Editing a nanobody against an aspartyl protease from Adonisia turfae

Target protease: MAKDSTVAVATAPVAATATGVARVPIIQRRGGTPVIAVNFNGRRYPMILDTGASHTHITRAMANDLGINVVGQASVATASNSRAVVDVGYVESISVGNITHRNLPVSIGDAVPIGLLGNDVYKNFDVILQVNSVEFRPR

Starting nanobody: QVQLVESGGGLVQPGGRLRLSCAASGFPFSWADMQWYRQSPGTERELVAAIAALGDGTDYGDSVKGRFTISRDNAKTTVYLEMNSLKPEDTATYYCSALVFNKNYWGRGTQVTVSS

Here is the predicted structure of the unmutated complex.
């Protein structure tokens, strides 16, 4: 019987759904990288659009604000042969433009001052960076 | 329910090749560290290959380095083991394993037999 693991791990993320092409405003830039607004459980948060991140990361302040509990940890192999451990929780709903995910696992921590929107959210989309917006086109 | 289903095992001659697949479901695959282990009767399971979920990185047991390659396809939620230059010593049951949020899950295994 998979008691605790069923609660924490048994739920696969619901597949993203998309309707057409969406253009999302860039609200600022950090080091040249776009920051866009992303809805988490219906609330807007600034997120760095980080095409180098495979998984979405939220700050501990965001997790507290959203009521997200840590359900486990994940480890990350780094180029320096160290392994970092990050807390993980589930977000009930994430949406940005025409992209919606439910039950998405995210890492939680304070490595950066705002969250990072990773490839796990837009992997099925072409991402087109424009001067003042980001366009998400379904593949 | 977590499922890990290995396939691709069989009988092969020394020097031959096989490709093992492990189809996964019931957990967030892209967050899982994936491994292949093997076990011969009367021995403990030994690590064959591992591939990290986050960041990059693969690791191999010393006896298979240069001959085996682990890879993953997150879109198909599948991990692979390419086995080349097979030796009789590679004969074992091969198990797929997933480490997800500090919990280990195991497949039922697939038999690989290397014999003339």
């Amino acid at each position: 019987m998979a008691k605790d693991s069923t609660v924490a791990v048994a739920t696969a993320p619901v597949a993203a759904t998309a309707t057409g092409v969406a253009r999302v405003p860039i609200i600022q830039r950090r080091g040249g990288t776009p920051v866009i607004a992303v809805n988490f459980n219906g609330r807007r948060y600034p997120m760095i659009l980080d095409t180098g991140a495979s998984h979405t990361h939220i700050t501990r302040a965001m997790a507290n604000d959203l009521g997200i509990n840590v359900v486990g940890q994940a480890s990350v192999a780094t180029a320096s042969n160290s392994r970092a451990v990050v807390d993980v929780g589930y977000v009930e709903s994430i949406s940005v433009g025409n992209i919606t995910h439910r039950n998405l696992p995210v890492s939680i921590g304070d490595a950066v001052p705002i969250g990072l929107l990773g490839n796990d959210v837009y992997k099925n989309f072409d991402v087109i960076l424009q001067v003042n917006s980001v366009e998400f086109r379904p593949r | 329910q977590v499922q890990l289903v290995e396939s691709g095992g069989g009988l092969v001659q020394p020097g031959g090749r096989l490709r093992l697949s492990c189809a996964a479901s019931g957990f967030p695959f892209s967050w899982a560290d994936m491994q292949w282990y093997r076990q011969s009767p009367g021995t403990e399971r030994e690590l064959v290959a591992a591939i990290a979920a986050l960041g990059d990185g693969t690791d191999y047991g010393d006896s298979v380095k240069g001959r085996f390659t682990i890879s993953r396809d997150n879109a198909k939620t599948t991990v692979y083991l390419e086995m080349n230059s097979l030796k009789p010593e590679d004969t074992a049951t091969y198990y797929c394993s997933a480490l997800v949020f500090n919990k280990n899950y195991w497949g039922r295994g697939t038999q690989v037999t290397v014999s003339s």

The site is mostly strand, with a loop carrying target His55. Binder Trp31 lies against that histidine and a largely nonpolar patch including Val88 and Pro105, with binder Phe101 alongside. Toward the other side, binder Leu54 meets target Val76 and Ala77, and binder Asp33 pairs with target Arg83.

Every structure and effect here comes from computation, and none is measured. Numbering runs sequentially along each chain, without an antibody scheme. All edits are in the binder, and each mutant is compared with the parent, the best design so far.

1. Q: Does F27G/V100F reduce the predicted hold on the target? A: Yes, greatly, and the mutant has no reliable placement. Neither Phe27 (CDR1) nor Val100 (CDR3) steadily touches the target in the parent, so lost contacts do not explain this. Removing one ring and adding another may disturb the loops.

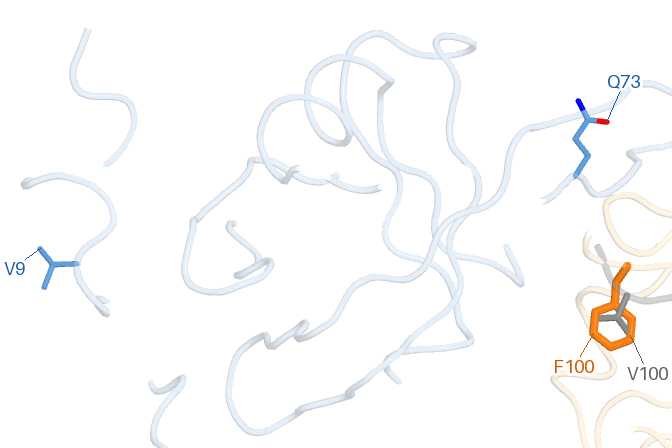
V100F near target Val9 and Gln73, with the old side chain gray, the new one orange and target residues blue. These views use one predicted model apiece and draw its polar contacts as dashes; only those that persist from model to model count as bonds in the text.

2. Q: What is the predicted binding outcome of F27W/N102P? A: A reduction, with the binding mode left uncertain. In the parent, CDR3's Asn102 only grazes target Gln73. Proline might constrain that loop, or the larger tryptophan might crowd CDR1.

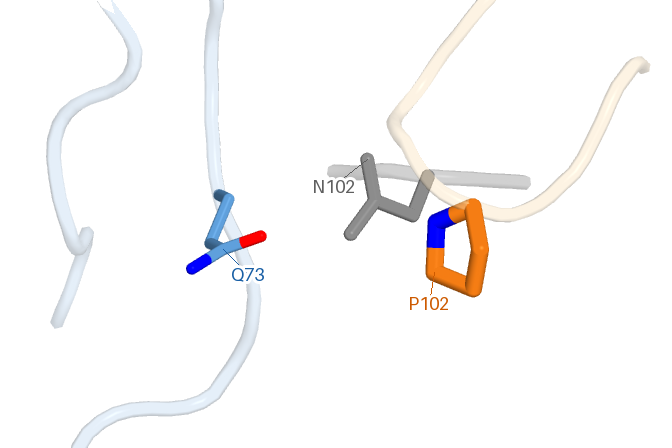
N102P near target Gln73, with the mutant overlaid on the parent's pose.

3. Q: Does predicted binding rise after F27Y/F101V? A: No, it falls steeply, and no dependable complex emerges. The parent's Phe101 rests on target Val88, Tyr90 and Pro105. Valine probably covers this surface poorly, though the edit at 27 may contribute.

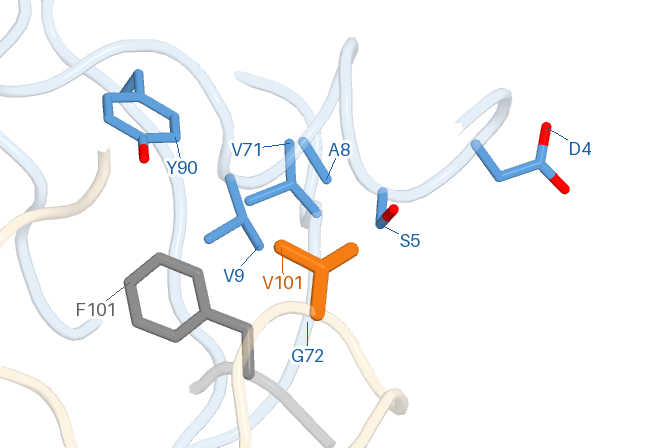
F101V overlaid on the parent's pose, near target Val71, Gly72 and Tyr90.

4. Q: Does W31F/F101S weaken the modelled grip? A: Yes, severely, leaving the mutant's position unresolved. The parent's Trp31 spans target His55, Ala74, Val88 and Pro105 through Ser107. Shrinking it while replacing Phe101 with polar serine likely strips away much of the hydrophobic contact.

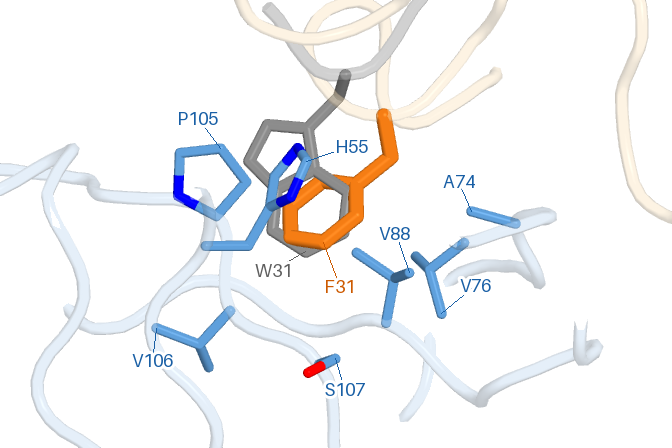
W31F among target His55, Ala74, Val88 and Pro105.

5. Q: How does W31F/N102G affect predicted binding? A: It brings a large reduction and no trustworthy docking. Phe101 remains this time and Asn102 has little contact to lose, which casts suspicion on the smaller ring at 31. Glycine could also loosen CDR3.

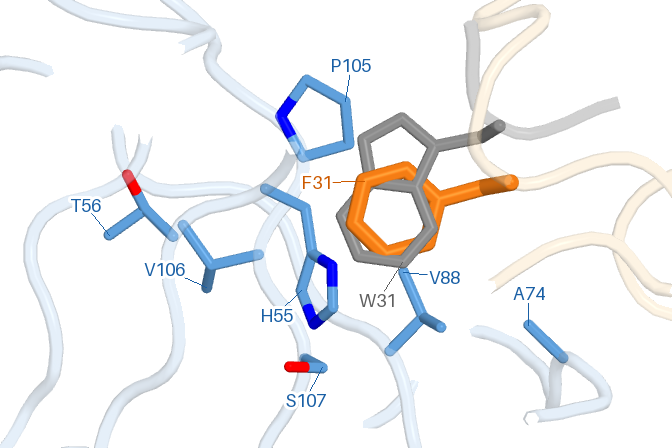
W31F beside target His55, Val88 and Val106.

6. Q: Is binding expected to rise with F27L/S30F? A: No, it drops sharply, and the arrangement becomes unclear. The parent's Ser30, in CDR1, hydrogen-bonds to target His55 through side chain and backbone. Phenylalanine lacks the hydroxyl and may be too bulky, but its effect cannot be separated from F27L.

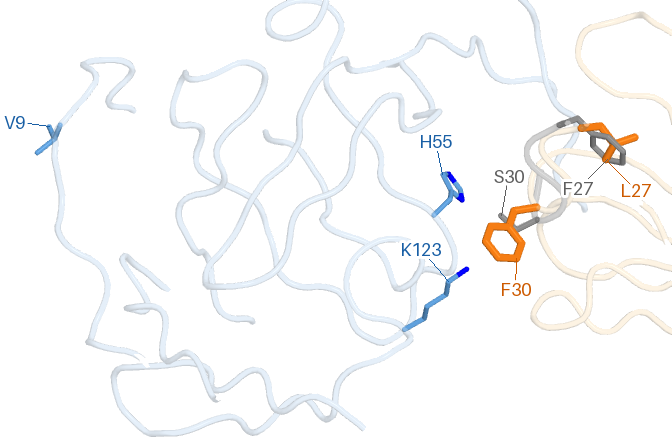
S30F and F27L with target Val9, His55 and Lys123.

7. Q: Does D33E/D59P loosen the predicted hold? A: No, the hold becomes much firmer, and this mutant becomes the parent. Glu33 in CDR1 keeps the salt bridge to target Arg83 and also packs against and hydrogen-bonds to Ser75. In CDR2, Ala52 now meets target Ser75 and Ala77, and Ala53 pairs backbones with Ser75. Neither residue at 59 makes steady contact, so glutamate's longer reach is the likelier cause, although proline could help shape CDR2.

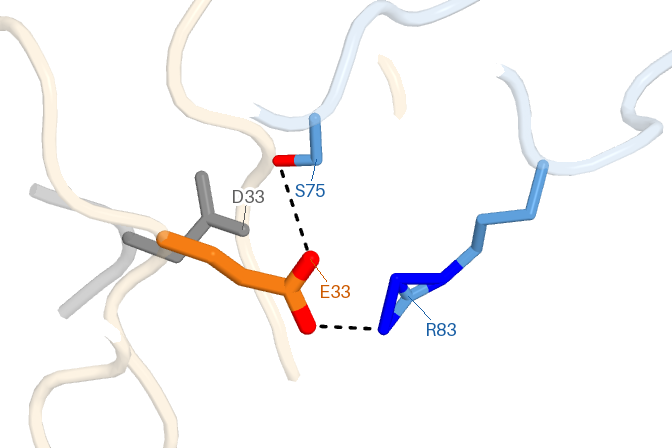
D33E with target Ser75 and Arg83.

8. Q: What does S30V/W31F do to computed binding? A: It reduces it greatly. Val30 loses serine's hydrogen bonds and only brushes target Ser54 and His55. Phe31 reaches the same partners as tryptophan, perhaps filling the space less well. Binder Glu33 also stops packing against target Ser75, and Asn102 loses a hydrogen bond it makes in the parent to the backbone of target Gln73.

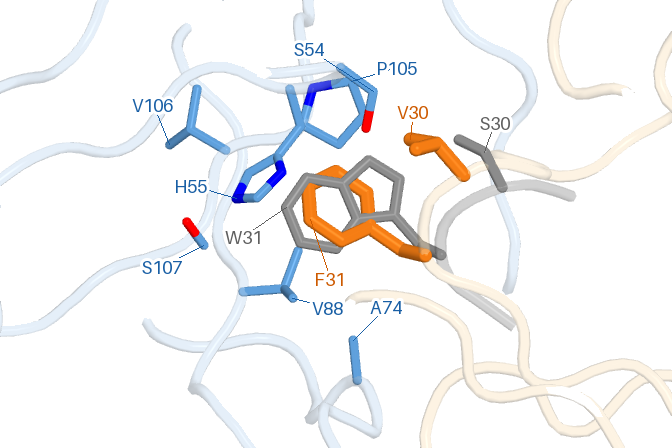
W31F and S30V near target Ser54, His55, Val88 and Pro105.

9. Q: Does modelled binding rise after A52V/D56G? A: Yes, it rises, and both CDR2 edits carry forward. The partners are unchanged: Val52 lies against target Ser75 and Ala77, and Gly56 skims Ala77 as aspartate does. Valine may fill the space more snugly, or glycine may ease the loop's turn.

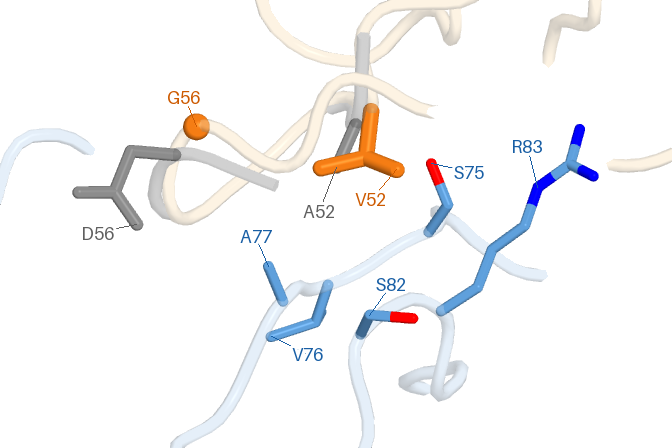
A52V and D56G beside target Ser75, Val76 and Ala77.

10. Q: Does E33H/A53K/V100Y reduce the expected hold? A: Yes, drastically, with no credible fit remaining. Histidine lacks the negative charge that pairs Glu33 with target Arg83. Lysine adds bulk and positive charge where Ala53 bonds to target Ser75, and tyrosine enlarges Val100, which now touches target Ala10. Any of these could be responsible.

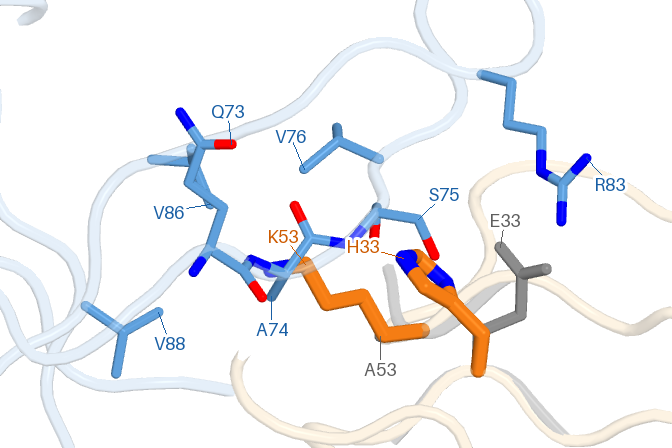
A53K and E33H overlaid on the parent's pose, near target Ser75 and Arg83.

11. Q: What binding outcome is predicted for F27R/G55I? A: A large reduction, and the mutant cannot be placed with confidence. In the parent, Phe27 just grazes target Ala10 through Ala12, and Gly55 grazes Ala77. Such faint contacts explain little, though CDR2 may need glycine's flexibility.

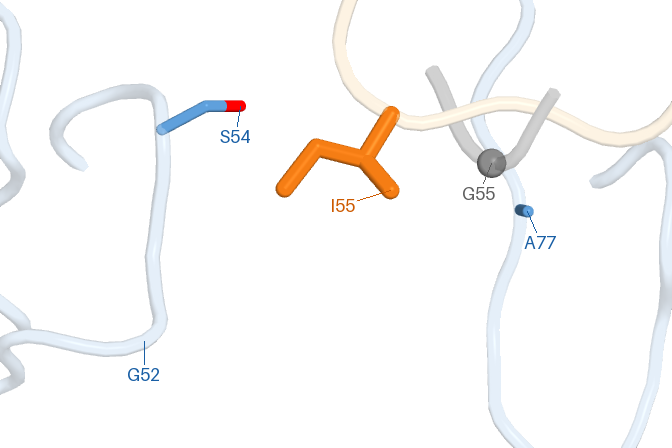
G55I near target Gly52, Ser54 and Ala77.

12. Q: Does V52A/F101Y raise predicted binding? A: No, it falls far, and the geometry becomes doubtful. The parent's Phe101 now also covers target Val71 and Gly72, a mostly nonpolar setting that may not suit a hydroxyl. Alanine at 52 docks in earlier parents, which suggests tyrosine is the greater problem.

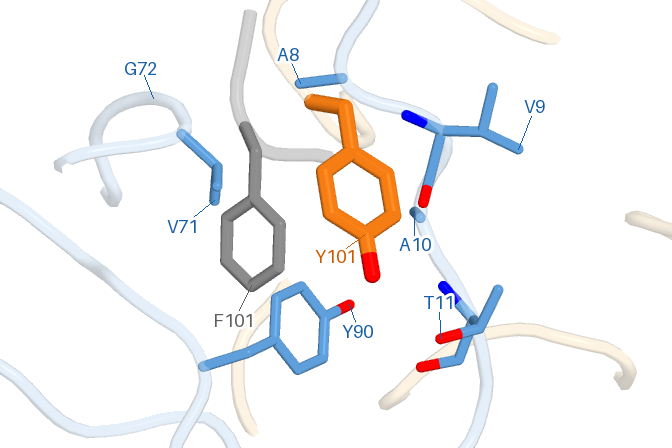
F101Y overlaid on the parent's pose, near target Val71, Gly72 and Tyr90.

13. Q: Is the modelled hold reduced by E33D/F101L? A: Yes, heavily, with no convincing orientation. Aspartate restores the shorter acid that reaches target Arg83 but not Ser75 in the starting design. Leucine keeps position 101 hydrophobic but lacks the flat ring, so both contact areas may suffer.

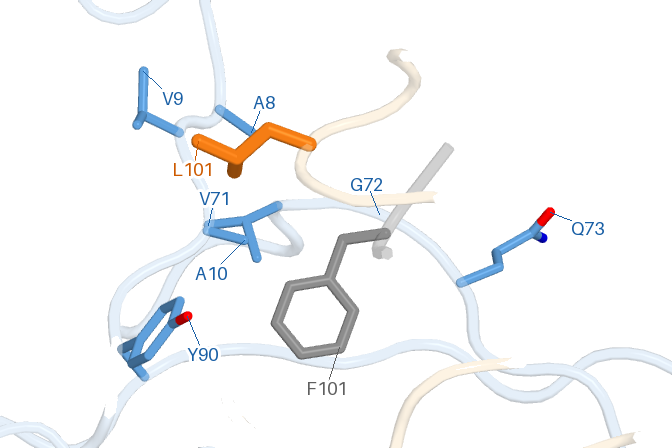
F101L overlaid on the parent's pose, beside target Val71, Gln73 and Tyr90.

14. Q: What is the computed effect of L54G/G55N on binding? A: A reduction. The parent's Leu54 packs against target His55 and Val76 and pairs backbones with Ser75 and Ala77, whereas Gly54 only brushes Ser54 and His55. Asn55, like glycine, skims target Ala77. Binder Ala53 also loses one hydrogen bond to Ser75, and Phe101 trades target Val71 for Ala74. The missing side chain at 54 plausibly matters most.

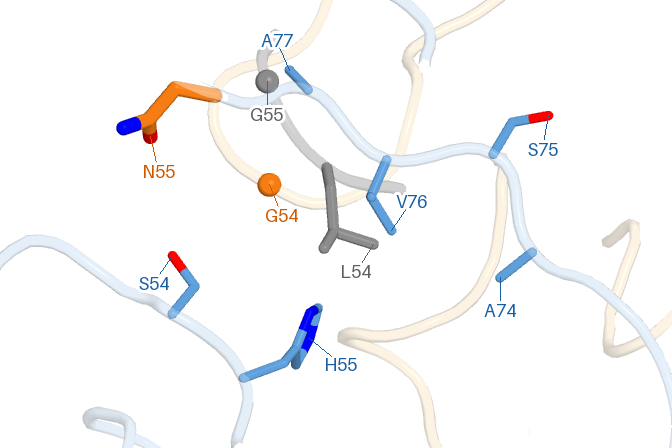
L54G and G55N with target Ser54, His55, Val76 and Ala77.

15. Q: Does expected binding rise after L54F/G57V/P59D? A: Yes, it rises, and this mutant is the new parent. Phe54 lies against target Ser54 and His55, giving up leucine's Val76 contact and backbone bonds. Val57 packs against target Ala77, Asn81 and Ser82, where glycine makes little contact. The restored Asp59 forms a salt bridge with target Arg83, which Val52 now also touches. Together these gains appear to outweigh the losses, which include binder Ser30's bonds to His55 and Pro28's contact with target Pro105.

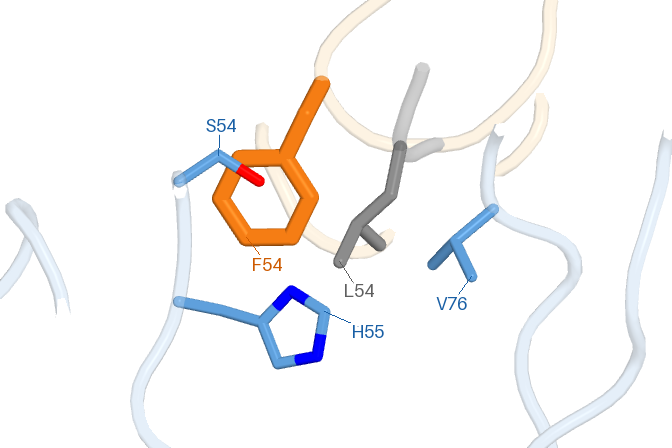
L54F with target Ser54, His55 and Val76, the old binder overlaid on the new pose.

16. Q: Does V52A/V100L lessen the predicted hold? A: Yes, it is reduced. Val52 packs along target Ser75 through Ala77 and against Arg83, while alanine only grazes Ser75 and Arg83. Binder Glu33 and Ala53 lose hydrogen bonds to Ser75, and Val57 leaves target Ser82. New contacts, including Leu100 with target Ala10, do not compensate. This suggests that valine helps seat CDR2.

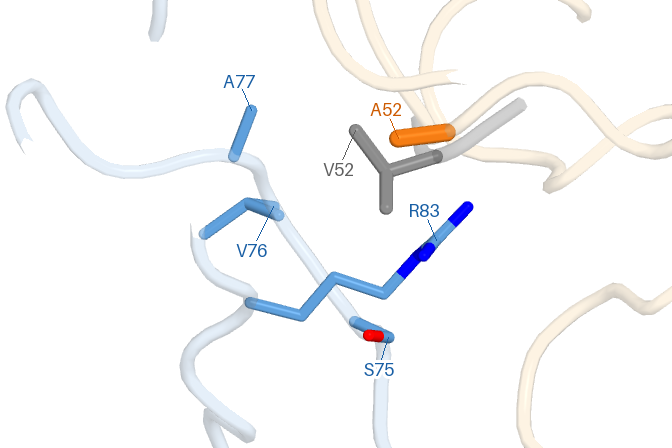
V52A with target Ser75, Val76, Ala77 and Arg83.

17. Q: How does modelled binding respond to P28S/E33Y/K103Y? A: With a large reduction and no well-defined complex. In the parent, Pro28 in CDR1 only skims target Tyr90 and Pro105, and Lys103 in CDR3 has no steady partner. The likeliest cause is replacing Glu33, which engages target Ser75 and Arg83, with a bulky, uncharged ring.

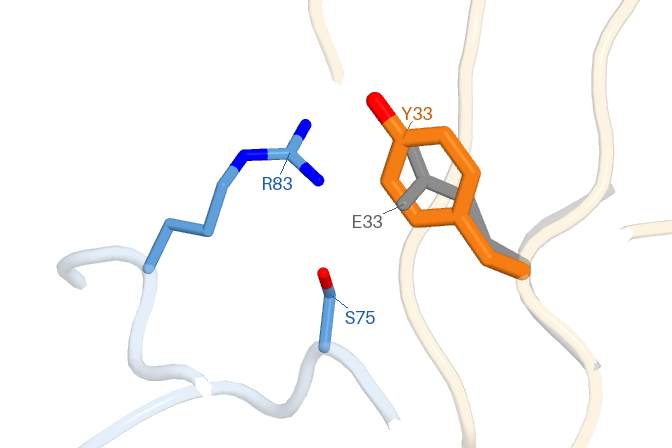
E33Y overlaid on the parent's pose, with target Ser75 and Arg83.

The best design overall is mutant 15, carrying D33E/A52V/L54F/D56G/G57V. Its modelled interface is confident, and it is predicted to bind far better than the starting nanobody.

Final sequence: QVQLVESGGGLVQPGGRLRLSCAASGFPFSWAEMQWYRQSPGTERELVAAIVAFGGVTDYGDSVKGRFTISRDNAKTTVYLEMNSLKPEDTATYYCSALVFNKNYWGRGTQVTVSS

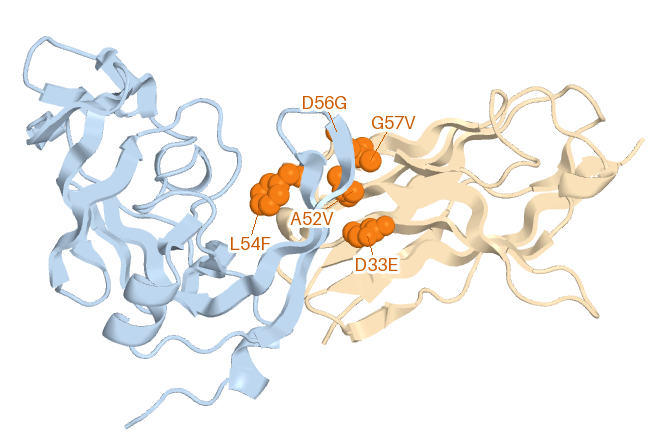
The final complex, with the target pale blue, the binder pale orange and side chains that differ from the start as orange spheres.

What does this target want? The predictions favor two aromatic anchors on the binder: Trp31 between target His55, Val88 and Pro105, and Phe101 over target Val71, Gly72 and Tyr90. They favor acids facing target Arg83, with Glu33 long enough to reach Ser75 too and Asp59 adding a salt bridge. In CDR2 they favor hydrophobic side chains: Val52 along target Ser75 through Ala77, Phe54 against His55, and Val57 beside Asn81 and Ser82. Binder Ala53 and Asn102 add hydrogen bonds to the target backbone at Ser75 and Gln73.

The predictions argue against shrinking Trp31, Val52 or residue 54, replacing Phe101, or removing the charge at 33. Every mutant altering Phe27 or Gly55 also fares worse, despite their scant contact. Because edits always come in combination, each of these preferences is an inference.